The target is an anti-anti-sigma factor from Leptospira.

Target sequence: MQNTNSGGIASKDELMVQEITDSHVAGVLKKNMAILKTTGEISLFSAKKFKEAMTDRIENGVNIFLVDLSTTTHIDSSGLAAFISTQARLFKEAQGKIIIFNVPMHLQKIFELTRLDKLIGITLDLDAAMDKAIS

Starting binder: SLSDEEIFEILFDRAYRALRKIFKENGEDNDENIREIARWPAELIIDYYKNGVIDEEEFQDRKEAFNQ

Predicted complex (target, then binder):
């Protein structure tokens, strides 16, 4: 009997959405806020998983999302649609917001060229995202 | 002055053209997604203005951002 967790399953196209909870020890993360880190692609086959991760938290009172994109490799039109449709819902229901940070250069260009950077928050890092969230 | 419908059409058309160019360059051809994304600039910018998130000057600036 062998219990091996060396990543033996190929992680092709799999999106991992991880909630970052250690920010509570910093004393500034409120109950209506969530920090998410996405690893992999937010694209045709994974955008629903990403949107559901946010929707589940919206149902539990979260209306501000800080999303770490440092390990996100690709976003296609399905991923962009998930971001902006959720932003629209957040704003309409609670004047909430999505703020992305640690955005790789190639992804930042996508948001800038599409002008979606005018519709969601983009900041350099978590500290700036926290400042934008509470101002 | 432009009506809300005229503003929506202008912003939608500009967003759609920009998005279509970007996604075509990346090898994507999902027109329904592109059109869905393109509808949000006008709706969100108008909602931000109506709810006091942006003032009149910023509202005009954001409308012009999709002209470039």
């Amino acid at each position: 009997m062998q219990n091996t967790n060396s990543g033996g399953i190929a992680s092709k196209d799999e999106l991992m959405v991880q909630e970052i909870t250690d920010s509570h020890v910093a004393g500034v993360l409120k109950k209506n806020m969530a920090i998410l880190k996405t690893t992999g692609e937010i694209s045709l086959f994974s955008a629903k998983k990403f949107k559901e991760a946010m929707t589940d938290r919206i149902e539990n009172g979260v209306n501000i999302f800080l999303v770490d994109l440092s390990t996100t490799t690709h976003i296609d039109s399905s991923g962009l649609a998930a971001f902006i449709s959720t932003q629209a819902r957040l704003f309409k229901e609670a004047q909430g917001k999505i703020i992305i940070f640690n955005v790789p250069m190639h992804l930042q260009k996508i948001f800038e060229l599409t002008r979606l950077d005018k519709l969601i928050g983009i900041t350099l890092d978590l500290d700036a995202a926290m400042d934008k969230a509470i101002s | 002055s432009l009506s809300d419908e005229e503003i929506f059409e202008i912003l939608f058309d500009r967003a759609y053209r920009a998005l279509r160019k970007i996604f075509k360059e990346n090898g994507e051809d999902n027109d329904e997604n592109i059109r869905e994304i393109a509808r949000w600039p006008a709706e969100l910018i108008i909602d931000y203005y109506k709810n006091g998130v942006i003032d009149e000057e910023e509202f005009q600036d954001r409308k012009e951002a999709f002209n470039q």

Every structure and every shift in binding described here is computed, and none has been checked by measurement.

## Position 18

The binder's Ala18, in helix 1, only grazes the target's Leu113. Is there any binding penalty from Ala18Tyr?

Result: None; a bonus is predicted, and this variant becomes the reference, the best design so far. Tyr18 hydrogen-bonds to the backbone of Leu113 and rests against the target's Arg115. The ring probably covers surface that a methyl group cannot reach.

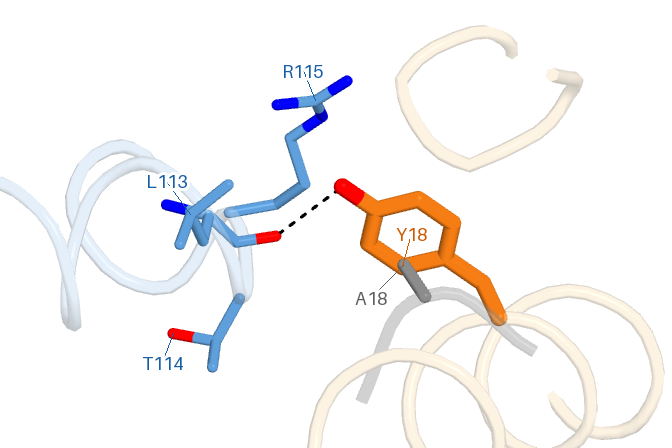
Ala18Tyr, old side chain gray and new one orange, with target residues Leu113, Thr114 and Arg115 in blue. In every panel, a dashed line is a polar contact in that particular model; the text goes by what most predictions agree on, which may be fewer bonds.

## Position 62

In binder helix 3, Arg62 hydrogen-bonds to the backbone of the target's Lys118. Does the Arg62Pro variant bind more tightly than the reference?

Result: No, far less tightly, by prediction. No reliable pose emerges, so the contacts offer no explanation. Proline cannot donate that bond and may also distort the helix.

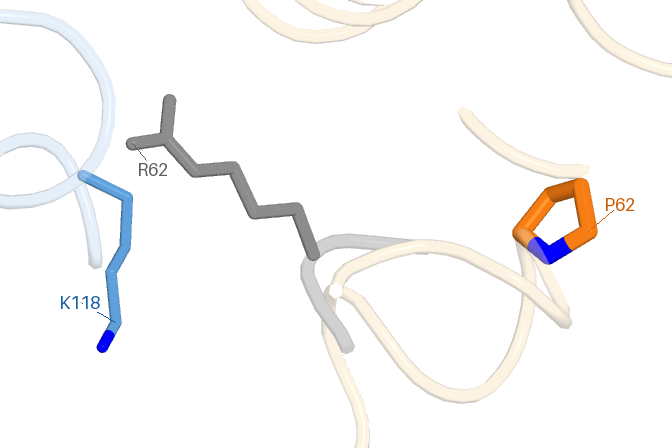
Arg62Pro laid onto the reference pose, near target Lys118.

## Position 53

The binder's loop residue Val53 leans on the target's Phe91. Is binding worse or better with Val53Glu?

Result: Worse, as modelled. Glu53 still touches Phe91, but a carboxylate is probably a poorer neighbor for an aromatic ring than valine's hydrocarbon.

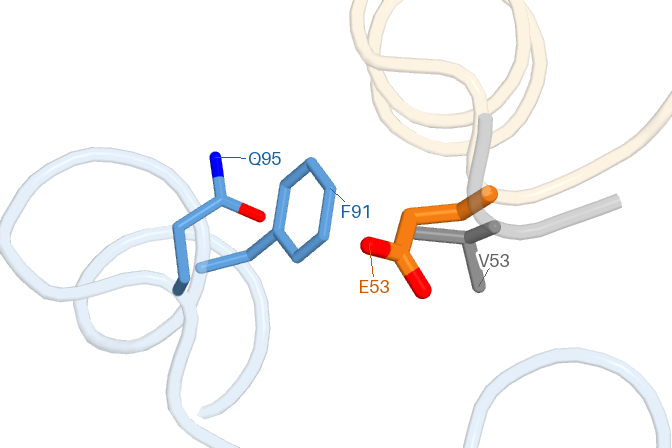
Val53Glu with target Phe91 and Gln95.

## Position 66

Phe66, in binder helix 3, lies against the target's Arg115. Does Phe66Tyr carry a binding penalty?

Result: No, it brings a computed bonus, and the reference now holds Ala18Tyr/Phe66Tyr. The ring stays on Arg115, while the hydroxyl bonds to the backbone of the target's Thr114. That addition likely explains the gain, although the binder's Tyr48 loses a hydrogen bond to target Gln87.

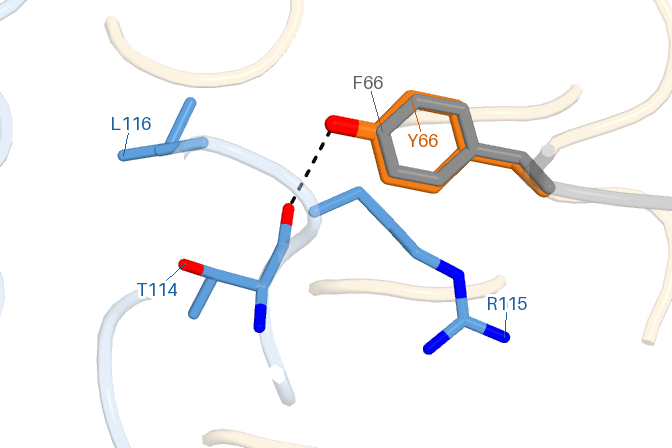
Phe66Tyr with target Thr114, Arg115 and Leu116.

## Position 44

From binder helix 2, Leu44 nestles among the target's Ile84, Ala88, Phe91 and Leu119. Does the Leu44Phe variant hold the target more tightly than the reference?

Result: No, less tightly in the prediction. Phe44 trades Phe91 for the target's Gln87. The binder's Tyr48 regains its bond to Gln87 but loses Leu119, and its Asn51 loses a bond to target Gln95. The ring seems too bulky to fit without disturbing its neighbors.

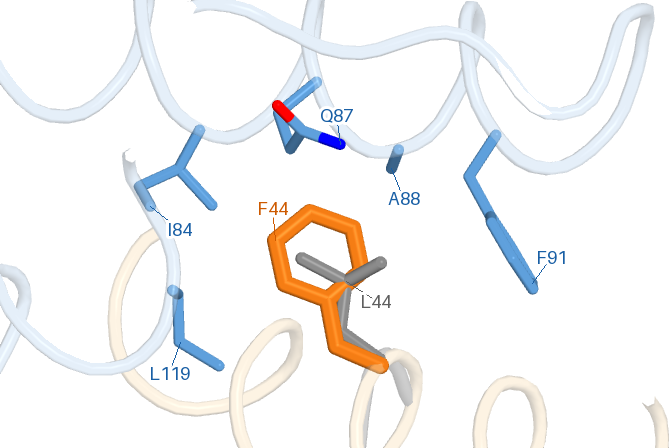
Leu44Phe with target Ile84, Gln87, Ala88, Phe91 and Leu119.

## Position 23

Phe23, in binder helix 1, touches the target's Ser77, Leu80 and Thr114. Is binding worse or better with Phe23Tyr?

Result: Far worse, the model predicts. Tyr23 loses Leu80 and forms no hydrogen bond with the target. A hydroxyl that pays off at position 66 probably costs here because it is pushed toward nonpolar surface without a partner.

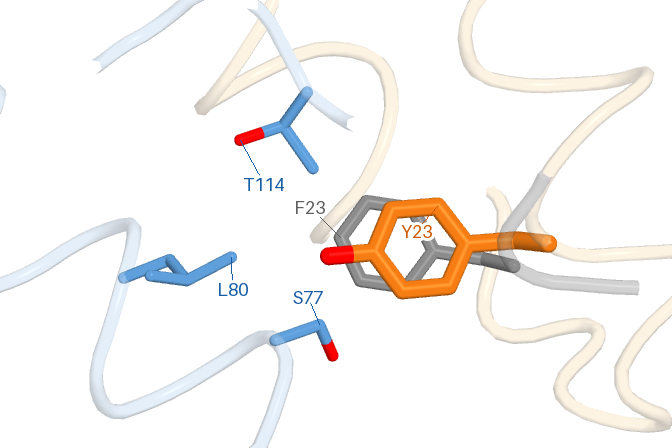
Phe23Tyr with target Ser77, Leu80 and Thr114.

## Position 19

Also in binder helix 1, Leu19 rests on the target's Thr114. Is there any penalty from Leu19Tyr?

Result: Essentially none is predicted, and no bonus either, so Leu19 stays. Tyr19 keeps the contact and adds a bond to the Thr114 backbone. Meanwhile, the binder's Ile37 and Leu44 shed some hydrophobic contacts, which may cancel the benefit.

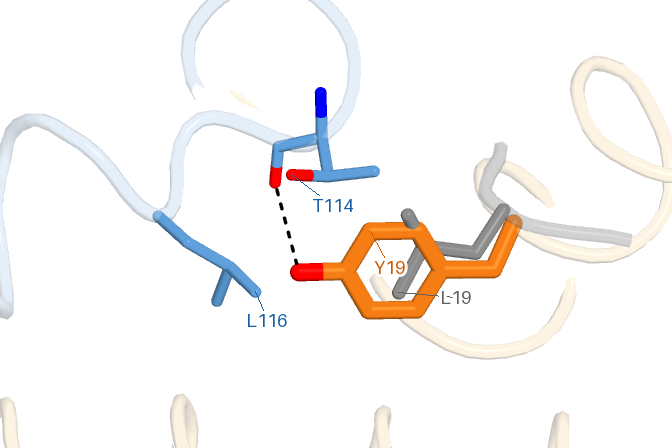
Leu19Tyr with target Thr114 and Leu116.

## Position 48

Tyr48, in binder helix 2, contacts the target's Phe91 and Leu119 and hydrogen-bonds to the Leu119 backbone. Does the Tyr48Phe variant bind more tightly than the reference?

Result: No, its predicted hold is looser. Phe48 keeps only Phe91, and the binder's Arg62 stops packing against target Lys118. The shorter side chain apparently pays for losing touch with Leu119.

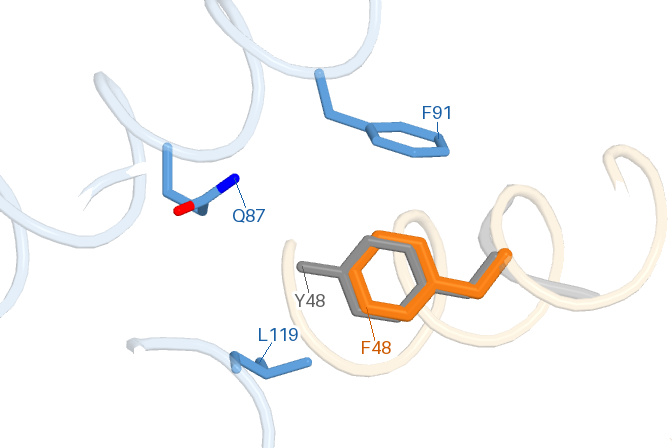
Tyr48Phe with target Gln87, Phe91 and Leu119.

## Position 44, a second swap

The binder's Leu44 still sits among target Ile84, Ala88, Phe91 and Leu119. Is binding worse or better with Leu44Lys?

Result: Far worse by computation, and the model cannot place the binder with confidence. There are no dependable contacts to read, but burying a charge among these nonpolar residues is likely to be costly.

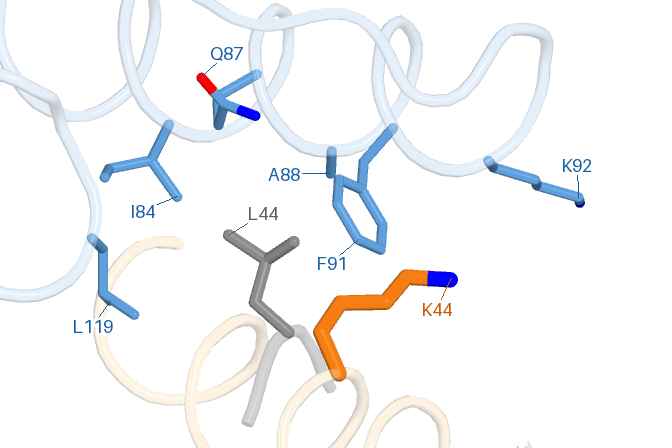
Leu44Lys with target Ile84, Gln87, Ala88, Phe91, Lys92 and Leu119.

## Position 41

Pro41, within binder helix 2, touches the target's Leu119. Does binding pay a penalty for Pro41Ile?

Result: No, the predicted bonus is large, and the reference becomes Ala18Tyr/Pro41Ile/Phe66Tyr. Ile41 reaches target Leu116 as well as Leu119. The binder's Ile37 picks up target Ile84, and its Leu44 picks up Gln87. Isoleucine probably fills the hydrophobic patch better, and it restores a backbone NH that may steady the helix.

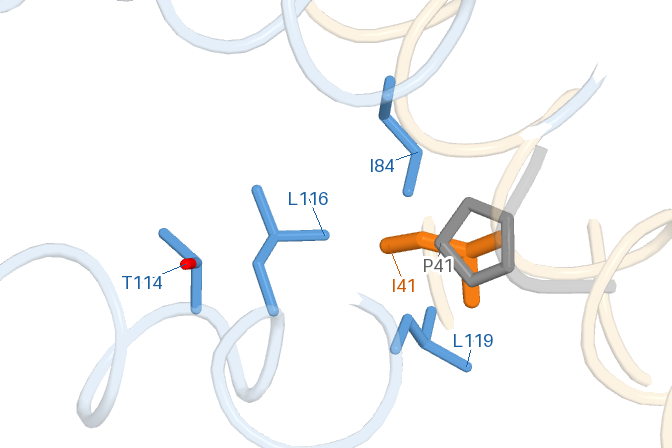
Pro41Ile with target Ile84, Thr114, Leu116 and Leu119.

## Position 48, a second swap

The binder's Tyr48 now bonds to target Gln87 and the Leu119 backbone, while lying against Phe91 and Leu119. Does the Tyr48Trp variant bind more tightly than the reference?

Result: No, about as tightly in the model, and Tyr48 remains. Trp48 makes neither hydrogen bond but, unlike phenylalanine, touches both Phe91 and Leu119. Reaching Leu119 may matter more than the hydroxyl itself, with the larger ring making up for the bonds.

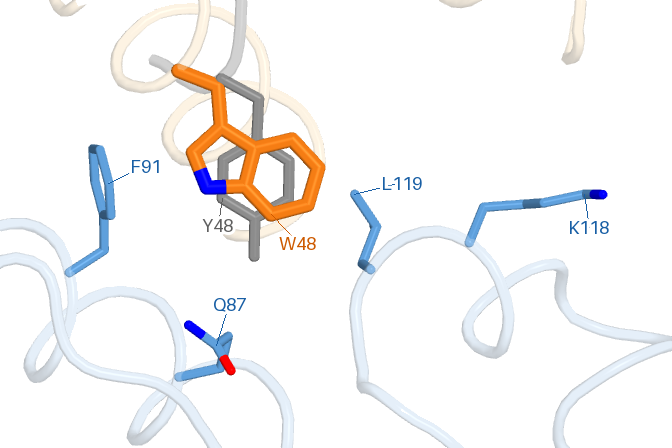
Tyr48Trp with target Gln87, Phe91, Lys118 and Leu119.

## Position 22

In the reference, Ile22 of binder helix 1 just brushes the target's Leu113. Is binding worse or better with Ile22Val?

Result: Neither; the prediction is about unchanged, and Ile22 stays. Val22 only skims Leu113 and target Thr114, so the missing carbon was presumably contributing little.

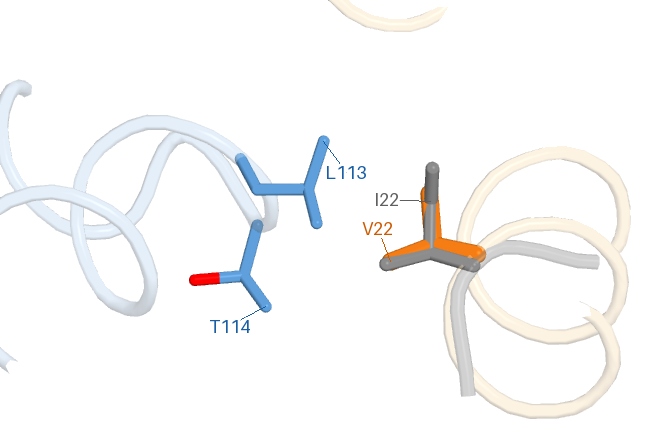
Ile22Val with target Leu113 and Thr114.

## Position 19, a second swap

The binder's Leu19 still lies on target Thr114. Is there any binding penalty from Leu19Pro?

Result: Yes, a penalty is predicted. Pro19 keeps the contact, but the binder's Tyr18 and Arg62 lose their bonds to the target backbone, and its Phe23 leaves Thr114. A new salt bridge from binder Asp61 to target Arg115 does not make up the difference. Since tyrosine is tolerated here, the likely trouble is proline bending helix 1.

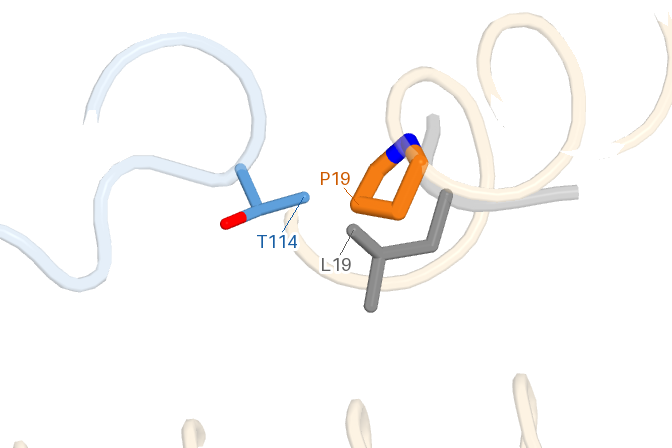
Leu19Pro with target Thr114.

## Position 18, a second swap

The binder's Tyr18 hydrogen-bonds to the backbone of target Leu113. Does the Tyr18Phe variant bind more tightly than the reference?

Result: No, it is expected to bind about as tightly, and Tyr18 is kept. Phe18 gives up the bond and settles against target Thr114 and Arg115. This suggests that the gain over alanine needs the ring more than the hydroxyl.

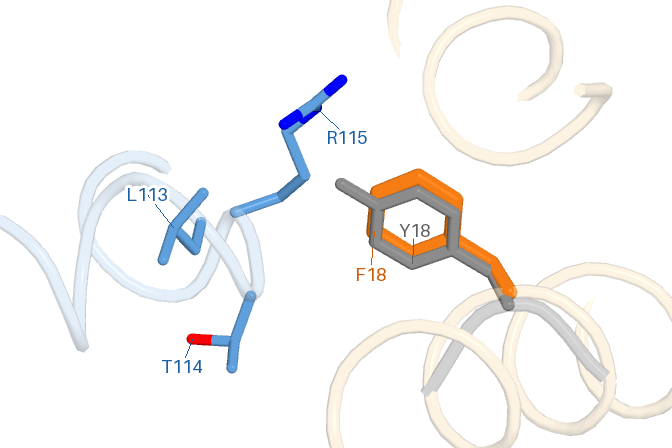
Tyr18Phe with target Leu113, Thr114 and Arg115.

## Position 28

The binder's loop residue Glu28 touches target Asp76, a like charge, and hydrogen-bonds to both the side chain and backbone of target Ser77. Is binding worse or better with Glu28Tyr?

Result: Worse, as computed. Tyr28 lies against the target's His74 and Asp76 but lets go of Ser77. Those hydrogen bonds seem to be worth more than relief from the charge repulsion.

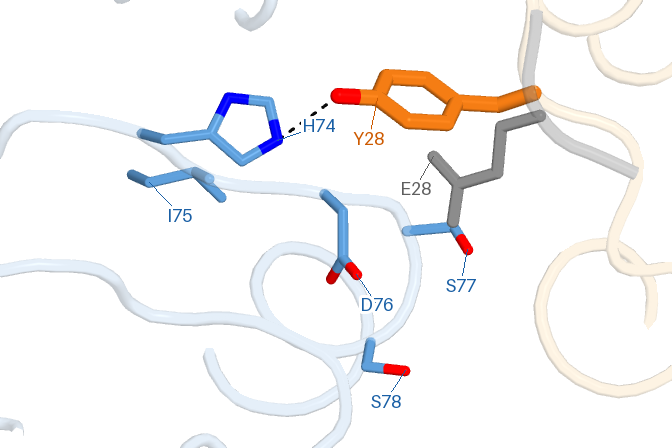
Glu28Tyr with target His74, Ile75, Asp76, Ser77 and Ser78.

## Position 44, a third swap

The binder's Leu44 now contacts target Ile84, Gln87, Ala88 and Leu119. Does Leu44Arg carry a binding penalty?

Result: Yes, a large predicted one. Arg44 retains only Leu119, while the binder's Ile37, Trp40 and Tyr48 lose target Ser77, Ser85 and Phe91, respectively. As with lysine, a long charged side chain seems unsuited to this nonpolar site, and helix 2 loosens around it.

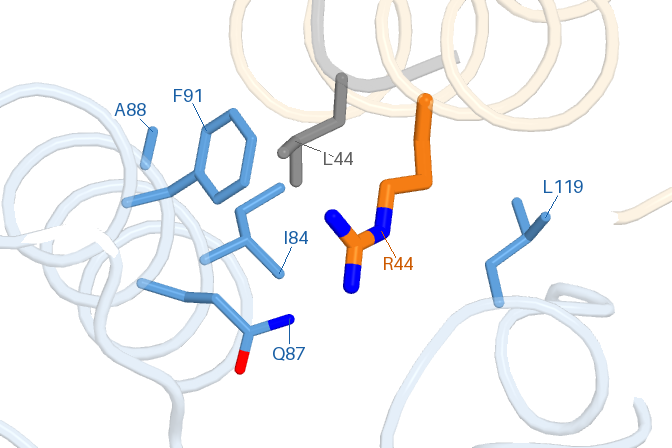
Leu44Arg with target Ile84, Gln87, Ala88, Phe91 and Leu119.

## What the target wants

The best design is Ala18Tyr/Pro41Ile/Phe66Tyr. It is predicted to bind far better than the starting binder, with a confidently modelled interface.

Final binder: SLSDEEIFEILFDRAYRYLRKIFKENGEDNDENIREIARWIAELIIDYYKNGVIDEEEFQDRKEAYNQ

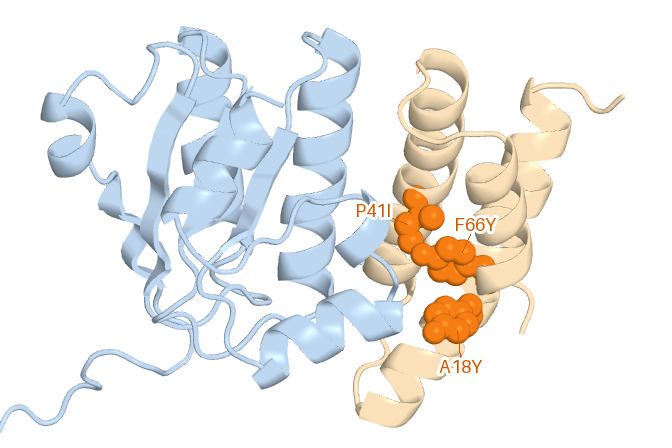
The final complex, target pale blue and binder pale orange, with the changed side chains as orange spheres.

The predictions favor a hydrophobic face on binder helix 2, where Ile37, Trp40, Ile41 and Leu44 cover the target's Leu80, Ile84, Ala88, Leu116 and Leu119. Isoleucine far outdoes proline at 41, and leucine beats every alternative tried at 44. Binder position 48 suits tyrosine or tryptophan, which span target Phe91 and Leu119, while position 23 prefers phenylalanine against target Leu80.

Around that core, they favor an aromatic ring at binder position 18 and tyrosine at 66, both beside the target's Leu113 to Arg115 stretch. They also favor keeping binder Glu28 on target Ser77, Val53 on Phe91 and Arg62 on Lys118. Binder positions 19 and 22 allow some latitude.

The swaps to avoid, by these predictions, are positive charge or an aromatic ring at binder position 44, glutamate at 53, tyrosine at 23 or 28, phenylalanine at 48, and proline at helical positions 19, 41 and 62.